# Redesigning a minibinder against a bacterial DUF4298 protein

The binder covers a mostly helical surface of a bacterial DUF4298 domain-containing protein. Aromatic and charged side chains lie toward one end, a glutamine near the middle, and a largely aliphatic stretch beyond it.

Target sequence: MTNERLEHIKRMEAVLNKAELFFEEAERFLQQWENLYSDMKELETYYYSTQWKKDVQASNRNEIPTEIPHGVLSEDLIYNALGTQQCTAIAFLKHITKIIAKE

Starting binder, 86 residues: MSVEEIVDLMRGVKKKLSEELERIGKEMLRKIDEILAMNLSSEEKREKIVAVLREATRRMEDAVAYYHAKHMALAAERDEVIRRLQ

Predicted complex (target, then binder):
């Protein structure tokens, strides 16, 4: 058994260990995103609702205590978050397609 | 048109984009299920699934671009109205 063969085996073992850890974390991330997706649907429903409009009006009248963060009542923060999820999902779809295509 | 009415239209544009992306995604998943049920080799199924994924991606990117342009046009109208009120 040559030293070159042994070093190659060590390098392949390191790659395998890295891959195993990566995909364990990837499975946890996927679960977290599935949970977040339910929250994102709730946030989206609120953004389209008449209640959102009422809450924006209350914010404009300074009726929301200053210690309560209310960036969700801005015109763009929910919009931007929904867009980020959409673009991120499309980027993952492109990456996964390359993997399946063996490119 | 009031700022409030323009913001309502902007929320509507976002809703239409979300609905269009959902339709594309559901059609993509349906086509994949059909391919998996076919009597084809694993390699033939893989090739067909890649084509479905690429077409769905193209449609999603086109939808995002289309509704982004509508959003930008409405945002410009909102900003013009705000400027006139100052």
């Amino acid at each position: 058994m040559t030293n070159e063969r042994l070093e190659h085996i060590k390098r392949m073992e390191a790659v395998l260990n890295k891959a195993e850890l990566f995909f364990e974390e990837a499975e946890r991330f996927l679960q977290q995103w599935e949970n977040l997706y339910s929250d994102m649907k709730e946030l989206e429903t609120y953004y389209y609702s008449t209640q959102w409009k009422k809450d924006v009006q209350a914010s404009n009248r300074n009726e929301i205590p200053t210690e309560i963060p209310h960036g969700v009542l801005s015109e763009d923060l929910i919009y931007n978050a929904l867009g980020t999820q959409q673009c991120t999902a499309i980027a993952f779809l492109k990456h996964i397609t390359k993997i399946i295509a063996k490119e | 048109m009031s700022v409030e009415e323009i913001v309502d239209l902007m929320r509507g544009v976002k809703k239409k984009l979300s609905e269009e992306l959902e339709r594309i995604g559901k059609e993509m998943l349906r086509k994949i299920d059909e391919i998996l049920a076919m009597n084809l080799s694993s390699e033939e199924k893989r090739e067909k699934i890649v084509a479905v994924l690429r077409e769905a991606t193209r449609r999603m990117e086109d939808a995002v671009a289309y509704y982004h342009a509508k959003h930008m046009a409405l945002a410009a109208e909102r900003d013009e109205v705000i400027r006139r009120l100052q």

Nothing here has been made or tested, so every structure and every effect on binding is a prediction. Each round is compared with the working design, the best so far, which is initially the starting binder.

## The charged edges and aromatic patch

Q: What do the binder mutations V7L and R54Y do together?

A: The pair ranks worse. Originally, Val7 in helix 1 rests against target Trp52 and Glu75, while Arg54 in helix 2 forms a salt bridge with target Glu103. Tyrosine cannot supply that charge, but the variant has no reliable pose, and neither mutation can be blamed separately.

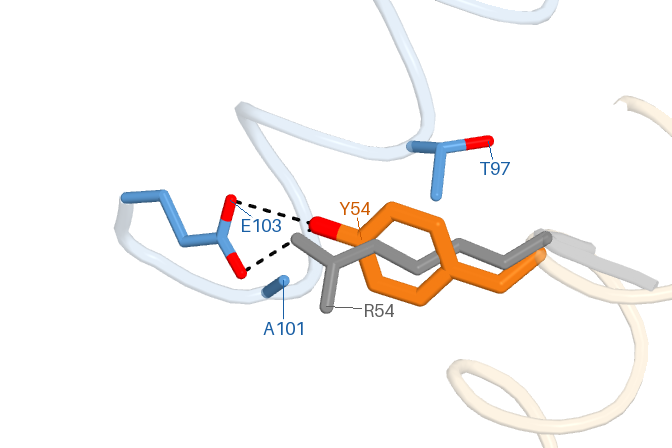
R54Y near target Thr97, Ala101 and Glu103, with the old side chain gray, the new one orange and target residues blue. The close-ups each come from a single predicted structure, whose polar contacts are dashed; the text counts only contacts that most of the models share.

Q: What follows from R78K in helix 2?

A: Predicted binding is weaker. Arg78 pairs with target Glu75. Lysine keeps the charge, so arginine's reach and broader hydrogen-bonding group may matter, though the variant's placement is too uncertain to tell.

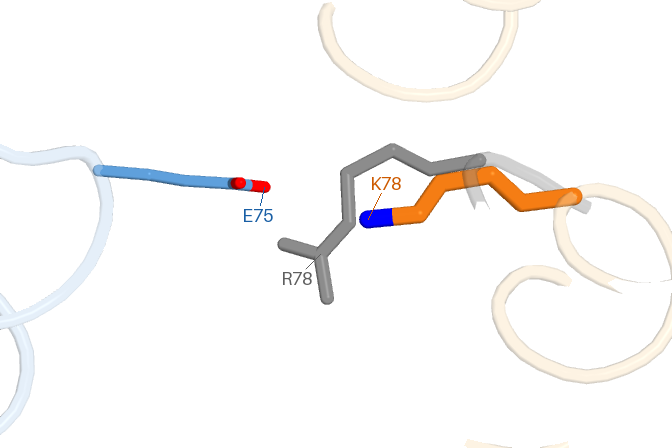
R78K beside target Glu75.

Q: How does E4R in helix 1 fare?

A: It ranks worse. Glu4 makes a salt bridge with target Lys53, and arginine would replace attraction with repulsion. This remains an inference, since no dependable complex emerges.

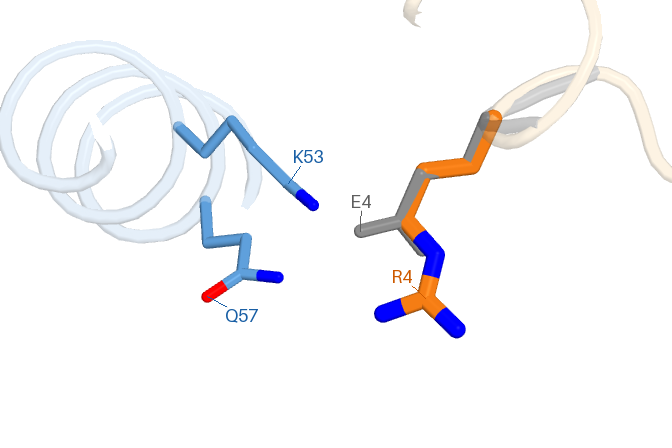
E4R near target Lys53 and Gln57, with the variant laid onto the earlier design's pose.

Q: What about V7M?

A: It is predicted to weaken binding. The space Val7 occupies against target Trp52 and Glu75 may suit a compact side chain, although methionine's contacts cannot be modelled with confidence.

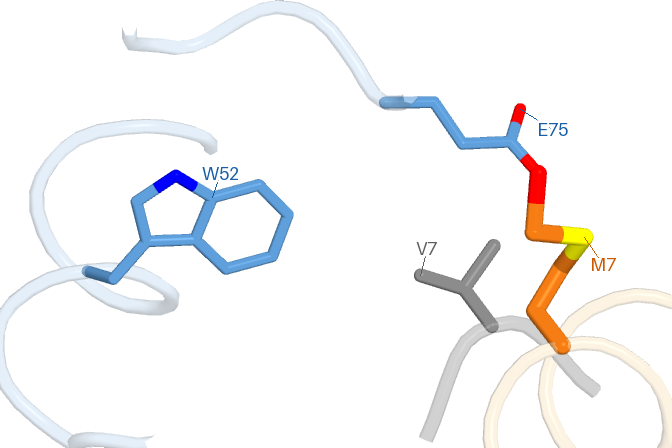
V7M beside target Trp52 and Glu75.

Q: What is the effect of R11Q in helix 1?

A: The design ranks worse. Arg11 hydrogen-bonds to the backbone of target Tyr47 and lies against Tyr47, Trp52 and Lys53. The shorter glutamine probably cannot do both jobs, but its position is unresolved.

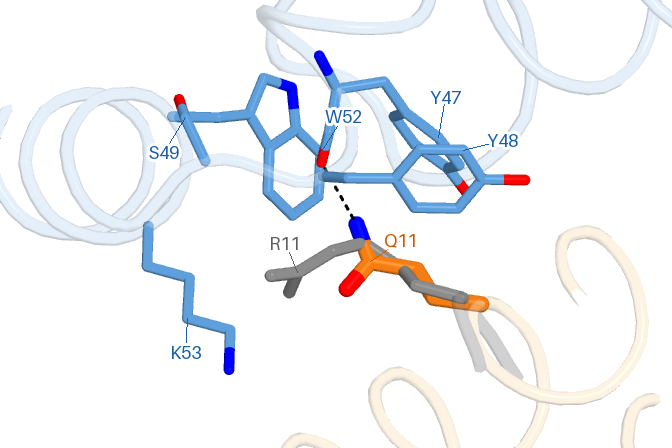
R11Q among target Tyr47, Tyr48, Trp52 and Lys53.

Q: What does K14M do in helix 1?

A: It ranks far better and becomes the working design. Lys14 sits among target Tyr48, Tyr79 and Leu82 and hydrogen-bonds to Gln86. Methionine gives up that bond but keeps the packing, probably sparing the cost of burying a charge in hydrophobic surroundings.

Elsewhere, binder Glu4 gains packing on target Lys53 and a hydrogen bond to Gln57. Binder Leu17 now meets target Gln86, while binder His71 loses its hydrogen bond to target Tyr79.

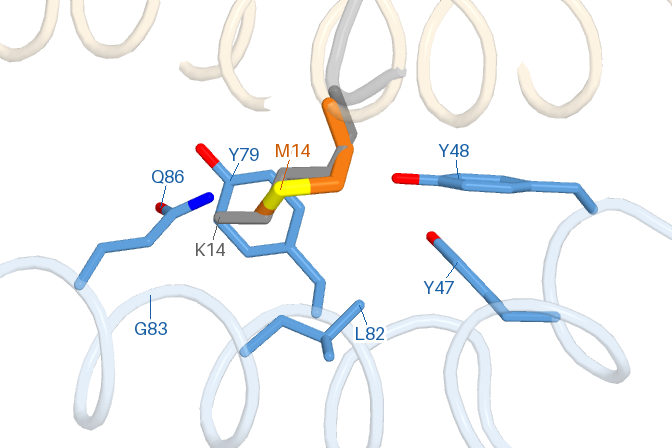
K14M among target Tyr47, Tyr48, Tyr79, Leu82 and Gln86.

Q: With Met14 in place, how does R11S fare?

A: Predicted binding is much weaker. Arg11 here bonds to the backbones of target Tyr47 and Tyr48 and covers Tyr47, Trp52 and Lys53. Serine only touches Tyr47, and binder Glu4 loses its packing and salt bridge with Lys53. Arginine's contacts apparently outweigh the cost of sitting near that positive lysine.

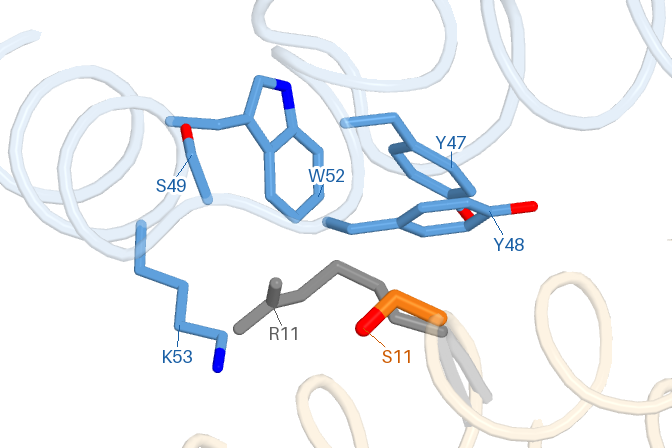
R11S among target Tyr47, Tyr48, Trp52 and Lys53.

## The middle and the aliphatic stretch

Q: What comes of L21Y in helix 1?

A: It ranks worse. Leu21 rests on target Gln86, and tyrosine reaches Ile90 as well. However, binder Ser18 loses its hydrogen bond to Gln86, and binder Leu53 and Met60 come away from target Thr97 and Leu93, respectively. The ring may disturb how the helices sit.

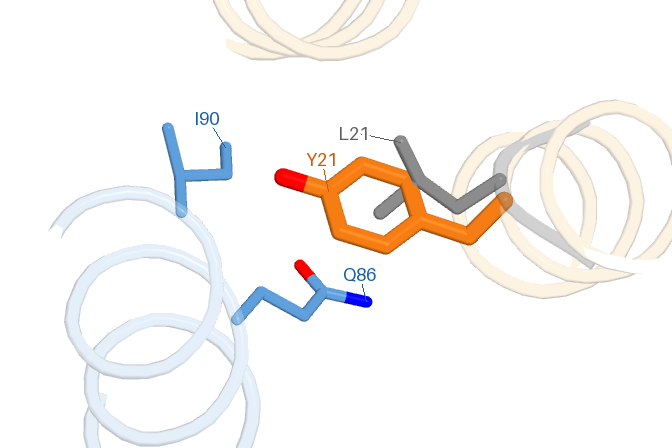
L21Y beside target Gln86 and Ile90.

Q: And T57I in helix 2?

A: This is predicted to strengthen binding and is carried forward. Thr57 touches target Lys94, while isoleucine also reaches Leu93, although binder Met28 loses its contact there. Replacing a hydroxyl with hydrocarbon plausibly suits the leucine and the lysine's nonpolar stem.

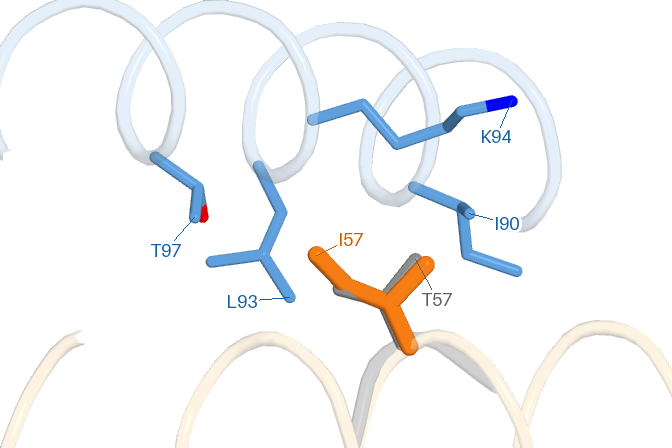
T57I near target Ile90, Leu93, Lys94 and Thr97.

Q: What does L53M do in helix 2?

A: The ranking is essentially unchanged, so Leu53 stays. Leucine contacts target Thr97, and methionine adds Ile100, but the extra contact brings no clear benefit.

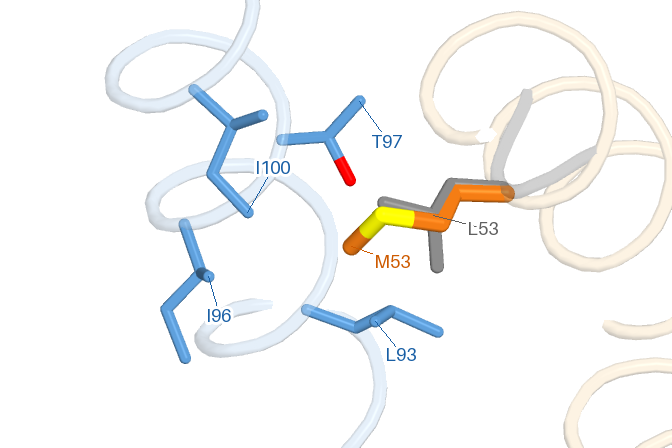
L53M near target Leu93, Ile96, Thr97 and Ile100.

## Both ends of the interface

Q: How do E4Q and V7R fare together?

A: Predicted binding is weaker. Arg7 gains a salt bridge with target Glu75 but lacks valine's contact with Trp52. Gln4 only grazes target Lys53, losing glutamate's salt bridge and its hydrogen bond to Gln57. Binder Arg11 also loses its bond to the backbone of target Tyr48. The new ion pair seems not to repay these losses, though the two mutations' effects cannot be separated.

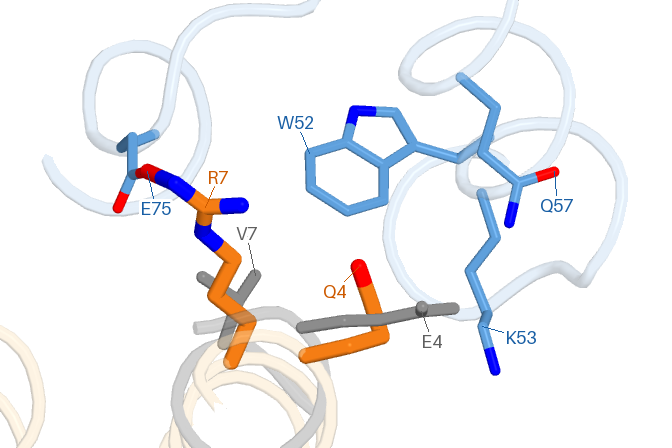
V7R and E4Q near target Trp52, Lys53, Gln57 and Glu75.

Q: What happens with L53Q?

A: The design ranks far worse. Glutamine touches target Thr97 just as leucine does, and binder Met28 regains target Leu93, so the contacts do not explain the drop. Since methionine is tolerated, a polar amide may be poorly suited to this nonpolar setting.

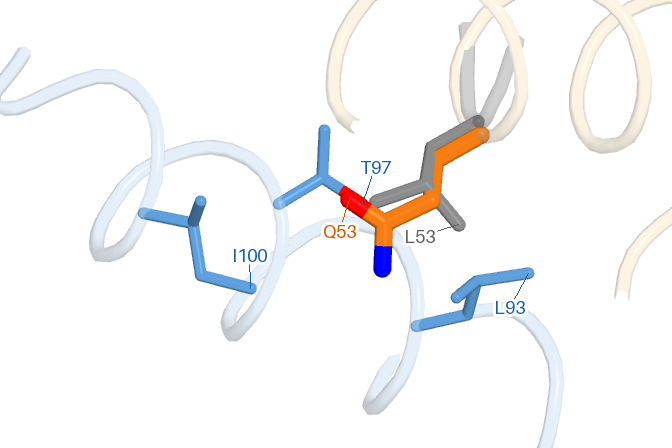
L53Q near target Leu93, Thr97 and Ile100.

## Around the target's Tyr79 and Gln86

Q: What does Y67W do in helix 2?

A: It ranks about the same and is set aside. Both rings only skim target Tyr79, so the larger one probably has little to engage.

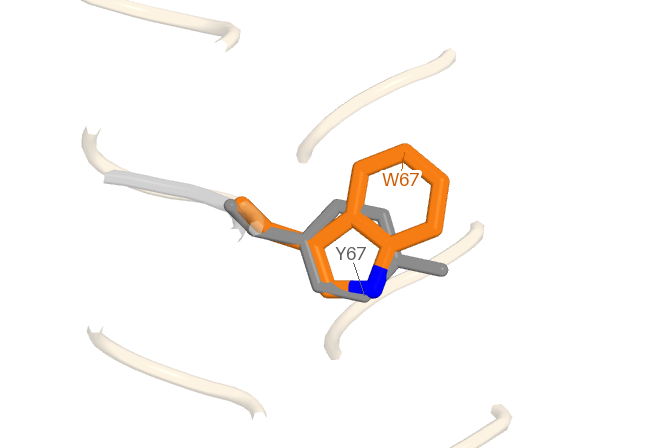
Y67W, with no target residue close enough to be drawn.

Q: What about H71Y, one helical turn along?

A: Predicted binding is stronger, and Tyr71 joins the working design. Both histidine and tyrosine lie against target Tyr79, but tyrosine trades a hydrogen bond there for bonds to Asp76 and the backbone of Glu75. Its longer reach is the likely advantage. Binder His68 now touches and hydrogen-bonds to Tyr79, while binder Leu17 slips away from target Gln86.

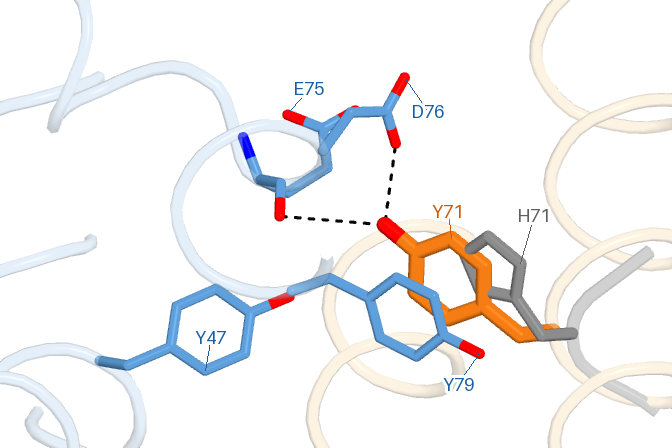
H71Y among target Tyr47, Glu75, Asp76 and Tyr79.

Q: How does M14Y fare?

A: It ranks worse. Tyrosine keeps methionine's contacts with target Tyr47, Tyr48, Tyr79 and Leu82, adds Glu44 and Gln86, and hydrogen-bonds to Gln86. Yet binder Ser18 loses its bonds to Tyr48 and Gln86, suggesting that the rigid ring crowds a site where flexible methionine fits.

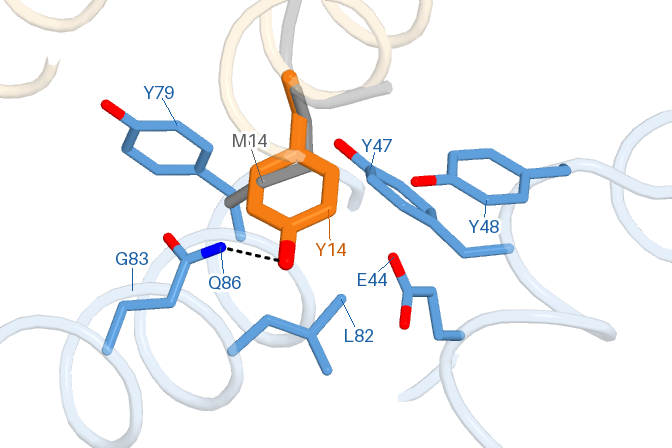
M14Y among target Glu44, Tyr47, Tyr48, Tyr79, Leu82 and Gln86.

Q: What do L17Q in helix 1 and L53M in helix 2 do together?

A: The pair ranks better and both are kept. Where Leu17 hardly reaches target Gln86, Gln17 hydrogen-bonds to it, and Met53 again adds target Ile100 to Thr97. The backbone of binder Met14 gains a bond to target Tyr48, while binder His68 loses its packing on target Tyr79. Because L53M alone is neutral in an earlier design, Gln17 is the likelier contributor, but it is never tried by itself.

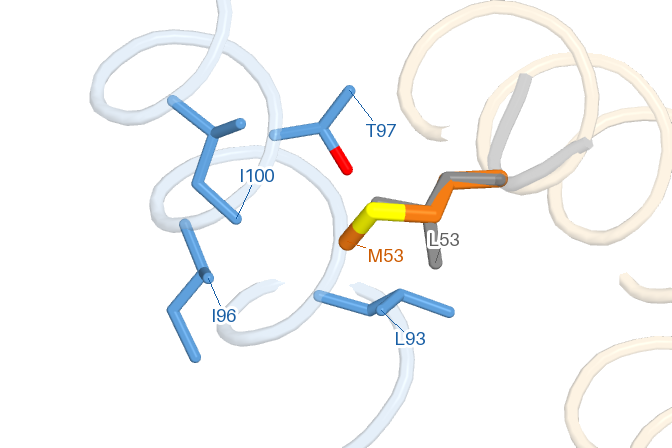
L53M near target Leu93, Ile96, Thr97 and Ile100.

## What the target wants from a binder

The best design carries K14M, L17Q, L53M, T57I and H71Y. It ranks far better than the starting binder, and its interface is predicted with confidence.

Final sequence: MSVEEIVDLMRGVMKKQSEELERIGKEMLRKIDEILAMNLSSEEKREKIVAVMREAIRRMEDAVAYYHAKYMALAAERDEVIRRLQ

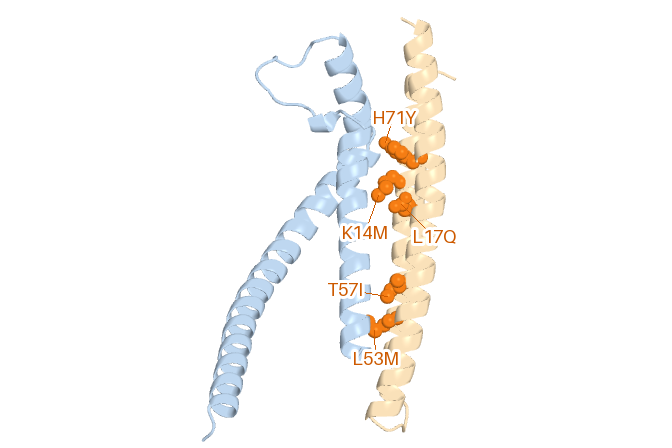
The final complex, with the target pale blue, the binder pale orange and the side chains that differ from the start as orange spheres.

On binder helix 1, the predictions favor a flexible, uncharged side chain at position 14, with methionine lying among target Tyr47, Tyr79 and Leu82. They favor arginine at 11 to reach the target backbone, compact valine at 7 against target Trp52, and glutamate at 4 facing target Lys53. Binder Ser18 and probably Gln17 supply useful hydrogen bonds to target Gln86.

On helix 2, they favor leucine or methionine at 53, isoleucine at 57 against target Leu93 and Lys94, and tyrosine at 71 to reach target Glu75 and Asp76. Arginine is preferred to lysine at 78, facing the same acidic pair.

The predictions argue against shortening binder Arg11, reversing the charge at 4, lengthening Val7, placing a polar amide at 53, or putting tyrosine at 14 or 21. Added contacts can come at the expense of those a neighboring residue already makes.